# Redesigning a minibinder for a Flavobacterium Roadblock/LAMTOR2 protein

The target is a Roadblock/LAMTOR2 domain-containing protein from Flavobacterium.

Target sequence: MIDLQTLVQETGAESGLSFNIDGILNESVNLEYDGNVAAMIGMILKMCLEMSEDVNNGDLKQVMIKNNDGIVVATKNEDDNCIALLSKDLSKMGLLLRKMDTIFSN

Starting binder: ETVKELKKEVKKSKNKSTKAFKRFLKLAKKLGFEKESFGDLEMYQKYDPEENSTIQIAFNKKKKTLTVQVLKHKNGRSKVEFQIKLKKQ

In silico complex, binder last:
């Protein structure tokens, strides 16, 4: 199990949070409005789960929101425990996606 | 003060019941919390500057669960310090 602060530091993300998919925050690092962000990302993950099932794409692995000046990457484990990272550095997208693929591995 | 009132209501709410539900919603109203909705989640939040903590009362309409928790803030981090989950019967 990886520590959220270590994950934020290792990836160079601006901030991060851990929460359950129902939108209940567990922990955040360097993030304002963290309760609201957890609730919003939880809702987004649920919608993506429903869409993934409807199009037969299998289990949801991660969701990325890519904007001109920032990235949000979120993932969940099989128990609906979620982690999200927020970064203002688009050049780190590959690193974030690779790291987020592994954080819930045994 | 606000955290103290929350803890008092927790002691009264050992049983999962509609009465416990009403107490926590009444507490949110008394303390001036505003409701925000995020899909199935209705959330009431308020910052307590005396404790440097945020109180959250969150109701999931689909699962019929109420989560009451306190987030402690320190050095740019927020962590759940205290949590209770109740299921409406």
């Amino acid at each position: 199990m990886i520590d959220l602060q270590t994950l934020v530091q290792e990836t160079g993300a601006e901030s991060g949070l851990s929460f359950n998919i129902d939108g209940i925050l567990n922990e955040s690092v360097n993030l304002e409005y963290d309760g609201n962000v957890a609730a919003m990302i939880g809702m987004i993950l649920k919608m993506c789960l429903e869409m993934s099932e409807d199009v037969n794409n299998g289990d949801l692995k991660q969701v990325m929101i890519k904007n001109n000046d920032g990235i949000v990457v979120a993932t969940k484990n099989e128990d609906d425990n979620c982690i999200a990272l927020l970064s203002k550095d688009l050049s780190k997208m590959g690193l974030l996606l690779r790291k987020m693929d592994t954080i819930f591995s045994n | 003060e606000t955290v103290k009132e929350l803890k008092k209501e927790v002691k009264k709410s050992k049983n999962k019941s509609t009465k416990a539900f009403k107490r926590f919603l009444k507490l949110a109203k008394k303390l001036g919390f505003e409701k925000e909705s995020f899909g199935d989640l209705e959330m009431y939040q308020k910052y307590d500057p005396e404790e440097n903590s945020t109180i959250q009362i969150a109701f999931n309409k689909k699962k019929k669960t109420l989560t009451v928790q306190v987030l402690k803030h320190k050095n740019g981090r927020s962590k759940v310090e205290f949590q209770i989950k109740l299921k409406k019967q």

Every structure and outcome here is a model's prediction, not a laboratory measurement.

## G39I + Q45E

In the starting design, our first reference, binder G39 grazes target M43 and binder Q45 hydrogen-bonds to target N36. With both changed, computed binding drops sharply. I39 rests against target M43, but binder E45 and E36 lack the earlier bonds to N36. The extra nonpolar contact apparently cannot offset those losses.

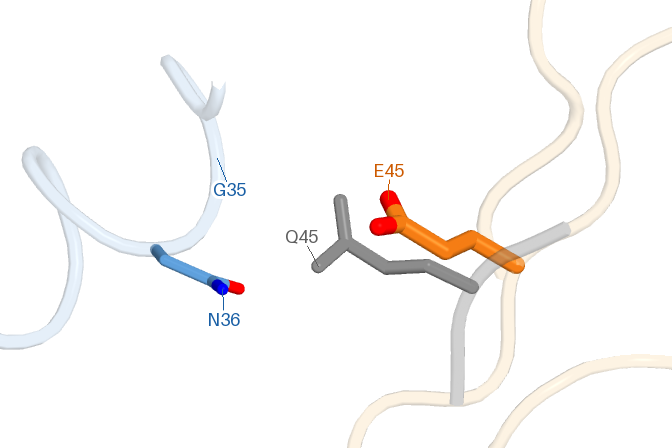
Q45E near target G35 and N36, with the old side chain gray, the new one orange and target residues blue. Dashes in these pictures mark polar contacts in a single prediction; the text follows the consensus of the predictions, so the two can differ.

## Q69M + G76M + R77V

Binder Q69 hydrogen-bonds to the backbone of target L25, G76 pairs backbones with target N30, and R77 contacts target Q5 and E27. This candidate is a much poorer predicted binder. It has no reliable docked position, so contacts cannot identify the cause.

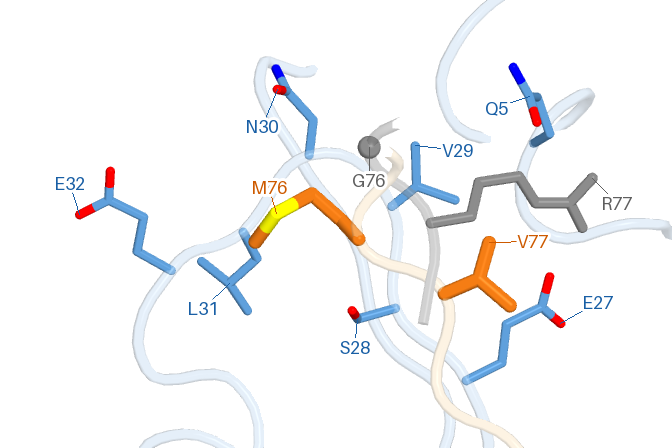
G76M + R77V laid onto the earlier pose, beside target Q5 and E27 through E32.

## F38L + M43D + L71K

Binder F38 covers target N36, A39 and M40, binder M43 skims the same helix, and binder L71 touches target L25. The trio is predicted to be very damaging. K71 gains a salt bridge to target D34, but D43 makes no lasting contact, and binder E36 and Q45 lose their bonds to target N36. Disturbing that polar cluster may be the cost.

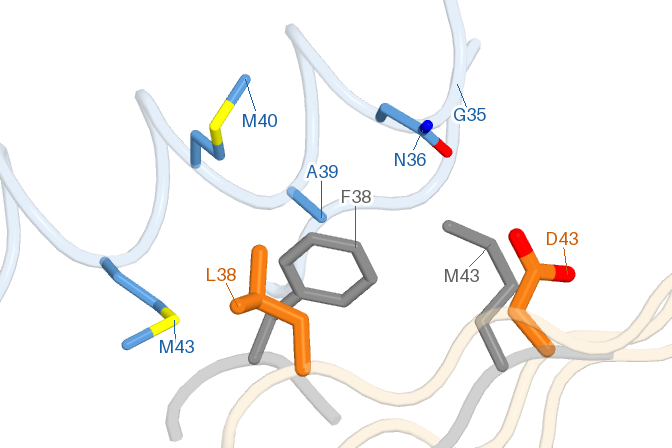
F38L + M43D with target G35, N36, A39, M40 and M43.

## E1M + K16N + F38Y

Binder E1 and K16 lie in loops without regular target contact, while F38 sits on the target's N36 helix. Computed binding goes up, and all three changes enter the reference. Y38 keeps the ring's contacts and adds a hydrogen bond to target N36. That is the likeliest explanation, since binder M1 and N16 stay off the interface.

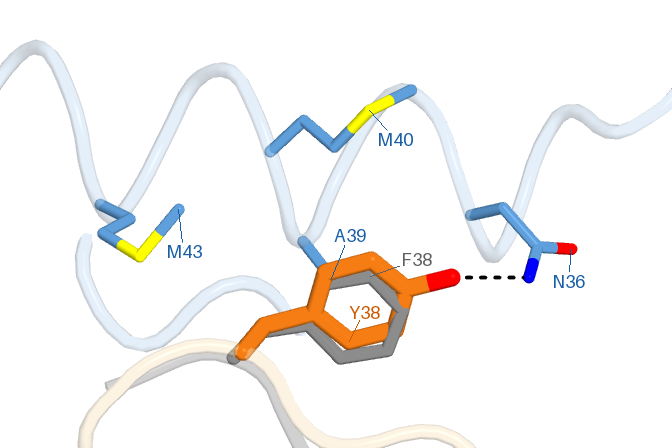
F38Y with target N36, A39, M40 and M43.

## E36V + Y38F + L41F

Binder E36 now only brushes target N36, Y38 hydrogen-bonds to it, and L41 lies against target G23 and I24. These changes are expected to hurt badly. V36 touches N36 but cannot bond through its side chain, F38 loses that contact, and F41 trades target I24 for A39. An entirely nonpolar patch probably suits the asparagine's amide poorly.

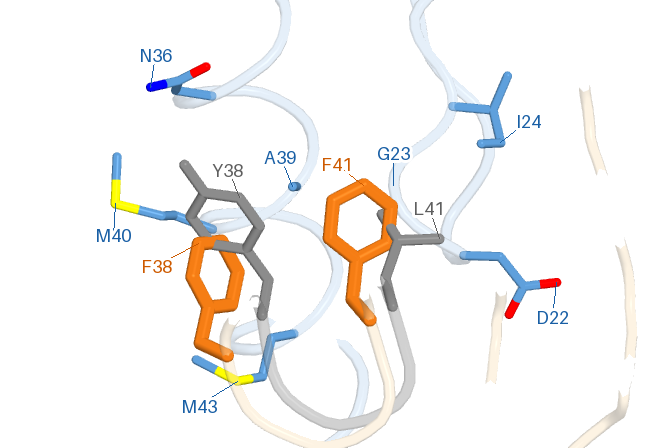
Y38F + L41F with target D22 through I24, N36, A39, M40 and M43.

## R77V + Q83R

Binder R77 touches target Q5 and forms a salt bridge with target E27, while binder Q83 hardly reaches target I24. The pair yields a better predicted binder and becomes the reference. V77 keeps the Q5 contact without the salt bridge, and R83 hydrogen-bonds to target N26 and the L25 backbone. Arginine's reach may drive the gain, though valine also favors strands like this one.

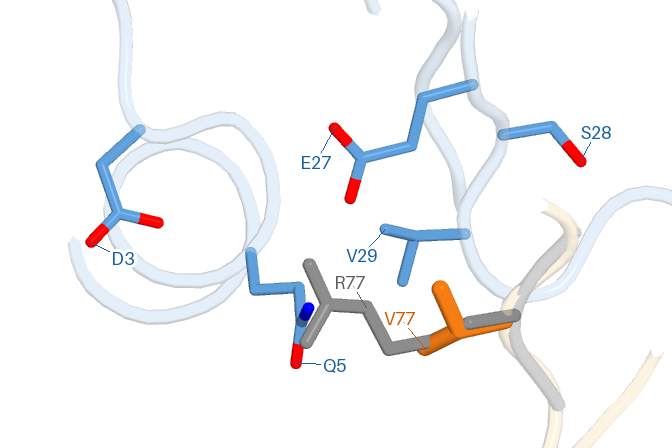
R77V with target D3, Q5, E27, S28 and V29.

## Q45Y + Q69H + S78A

Binder Q45, Q69 and S78 hydrogen-bond to target N36, the L25 backbone and D34, respectively. Replacing them sends computed binding far down. Y45 and H69 make only glancing contact, and A78 retains just the backbone pairing with target S28. Rings may be unable to put polar atoms where the flexible glutamines do.

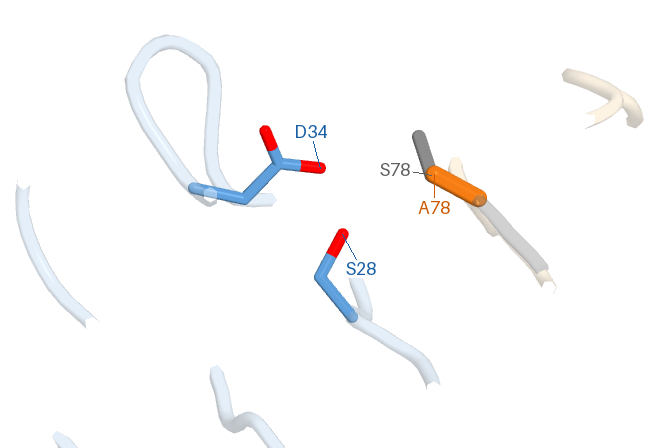
S78A with target S28 and D34.

## Y38L + Q56R

Binder Y38 spans target N36, A39 and M40, and binder Q56 grazes target G35. The combination is predicted to be tolerated, with no clear gain, so the reference stays. Binder positions 38 and 45 lose their bonds to N36, and S78 its bond to target D34, but R56 forms a salt bridge with D34. That charge pair may compensate.

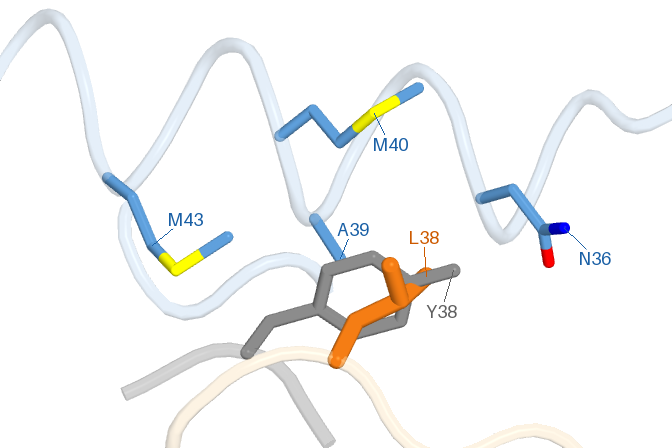
Y38L with target N36, A39, M40 and M43.

## E36D + M43L + E51L

Binder E36 brushes target N36, binder M43 skims target G23 and G35, and binder E51 has no persistent contact. The changes are predicted to be advantageous, and all are carried forward. The shorter D36 hydrogen-bonds to target N36, L43 settles against target G35 and N36, and binder Y38 now reaches target M43. With L51 off the interface, a snugger fit around the helix seems the likely benefit.

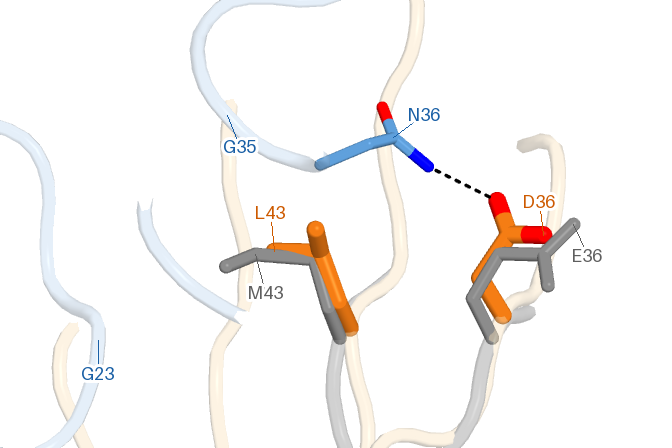
M43L + E36D with target G23, G35 and N36.

## Q45S + Q56D + Q69I

Binder Q45 bonds to target N36, Q56 lies loosely near target L25, D34 and G35, and Q69 bonds to the L25 backbone. Predicted binding falls steeply. S45 seems too short to reach, and I69 touches target I24 and L25 but offers no side-chain hydrogen bond. Binder D56 may also be repelled by target D34.

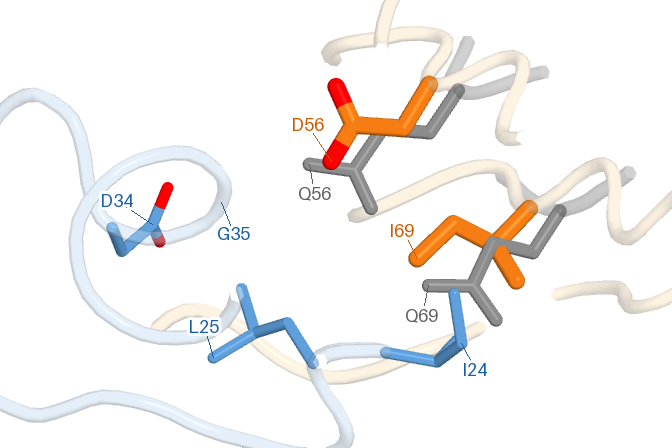
Q69I + Q56D with target I24, L25, D34 and G35.

## L41R + L71Y

Binder L41 nestles against target G23 and A39, and binder L71 against target L25. The result is a far poorer predicted binder. R41 hydrogen-bonds to the target's A39 backbone, and Y71 to its D34 and G35, yet binder D36 and Y38 lose their bonds to target N36. The larger side chains may shift the binder out of its better fit.

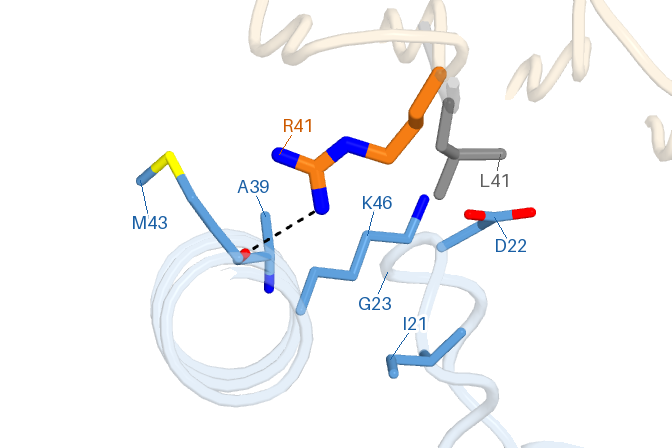
L41R, with the old binder laid onto the new pose, near target I21 through G23, A39, M43 and K46.

## Y38N + V77S

Binder Y38 covers target N36, A39, M40 and M43, while binder V77 touches target Q5 and E27. Swapping in small polar residues is expected to hurt greatly. N38 touches only A39, S77 bonds instead to the target's N30 backbone, and binder D36 and Q45 stop bonding to N36. Lost nonpolar coverage is a plausible cause.

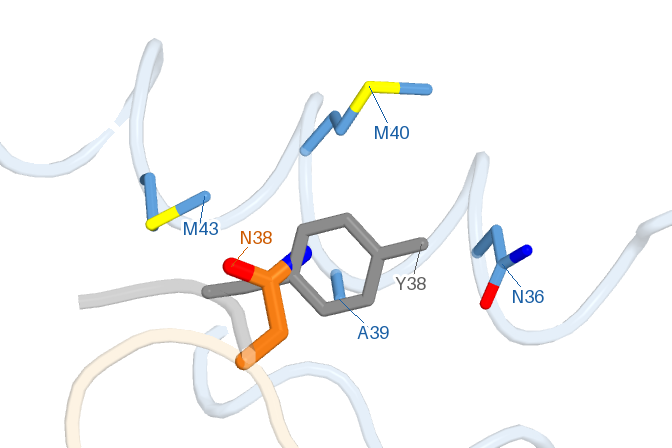
Y38N with target N36, A39, M40 and M43.

## D36H + A58W + V77N

Binder D36 bonds to target N36, A58 just reaches target I24, and V77 lies against target Q5 and E27. Computed binding goes down a long way. H36 keeps the bond, W58 spreads over target G23, I24, G35 and A39, and N77 moves to target V29 and N30. Tryptophan crowding or the loss of valine could be responsible, but the contacts leave this unsettled.

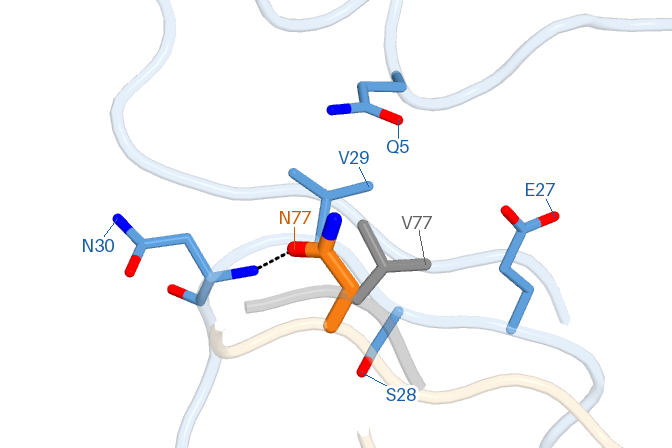
V77N with target Q5 and E27 through N30.

## Q56M + S78V + K79P

Binder Q56 sits loosely near target D34, S78 pairs backbones with target S28, and K79 touches target E27. The set is predicted to be severely damaging, and no trustworthy complex emerges. Proline may distort the binder's pairing strand, though there are no contacts to confirm this.

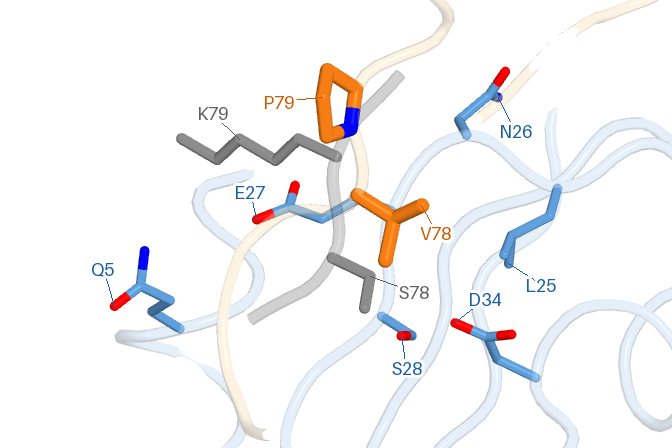
S78V + K79P laid onto the earlier pose, beside target Q5, L25 through S28 and D34.

## D36W + A58G + K79P

Here binder D36 bonds to target N36, A58 grazes target I24, and K79 rests on target E27. Predicted binding is much weaker. W36 touches N36 without bonding, P79 scarcely meets the target's strand, and binder V77 loses target Q5. Proline again looks suspect, although glycine can also destabilize a strand.

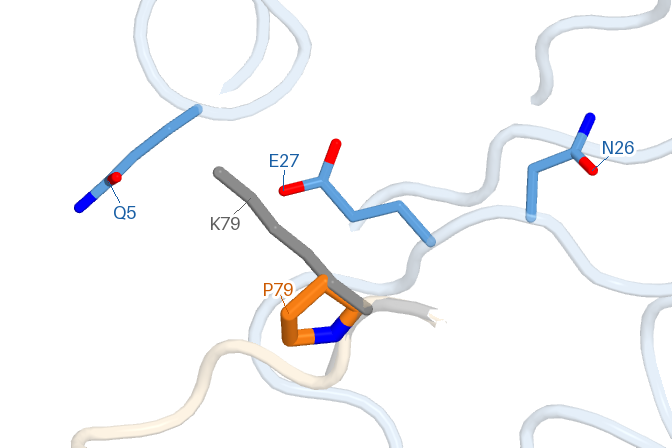
K79P with target Q5, N26 and E27.

## Y38F + V80P + R83Q

Binder Y38 bonds to target N36, V80 pairs backbones with target N26, and R83 bonds to target L25 and N26. This candidate is a poorer predicted binder. F38 keeps the helix contacts but not the bond, P80 loses the backbone pairing, and Q83 lets go of the target. Proline has no backbone NH to donate, but any of these losses could contribute.

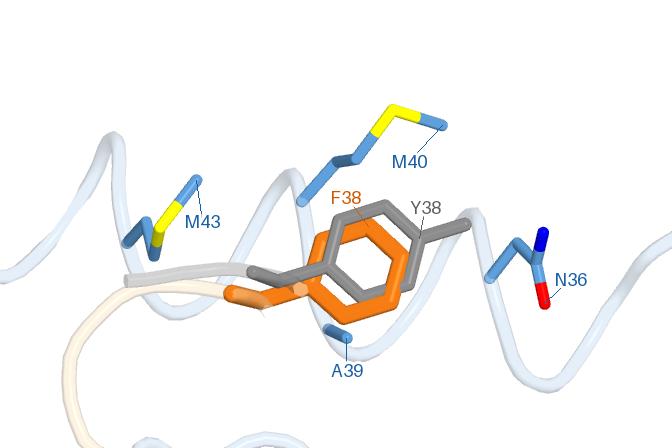
Y38F with target N36, A39, M40 and M43.

## What this target wants

The best design carries E1M + K16N + E36D + F38Y + M43L + E51L + R77V + Q83R. It is a far better predicted binder than the start, with a confidently modelled interface.

Final binder: MTVKELKKEVKKSKNNSTKAFKRFLKLAKKLGFEKDSYGDLELYQKYDPELNSTIQIAFNKKKKTLTVQVLKHKNGVSKVEFRIKLKKQ

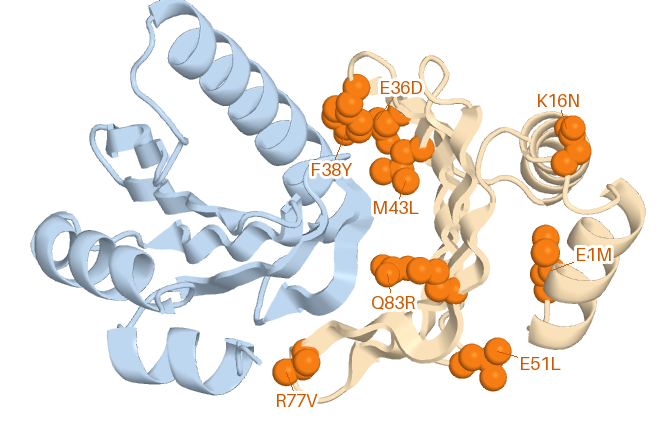
The final complex, with the target pale blue, the binder pale orange and changed side chains as orange spheres.

The predictions favor a binder that pairs with the target's strand while gripping its helix. Binder G76, S78 and V80 make backbone bonds to target N30, S28 and N26. Long polar side chains, binder Q69 and R83, reach the target's L25 backbone, and valine can replace the salt-bridging arginine at binder position 77.

At the helix, the favored arrangement surrounds target N36 with hydrogen-bonding partners: binder D36, Y38 and Q45. Tyrosine also covers the nonpolar target A39, M40 and M43, although leucine is tolerated there alongside Q56R. Binder leucines 41, 43 and 71 supply medium-sized nonpolar contacts, T67 touches target I24, and K63 forms a salt bridge with target D22.

The predictions argue against proline in the pairing strand, bulkier residues at binder positions 41, 58 and 71, small polar ones at 38 and 77, and replacing Q45 or Q69. Because changes always come in groups, these warnings are inferences rather than verdicts on single residues.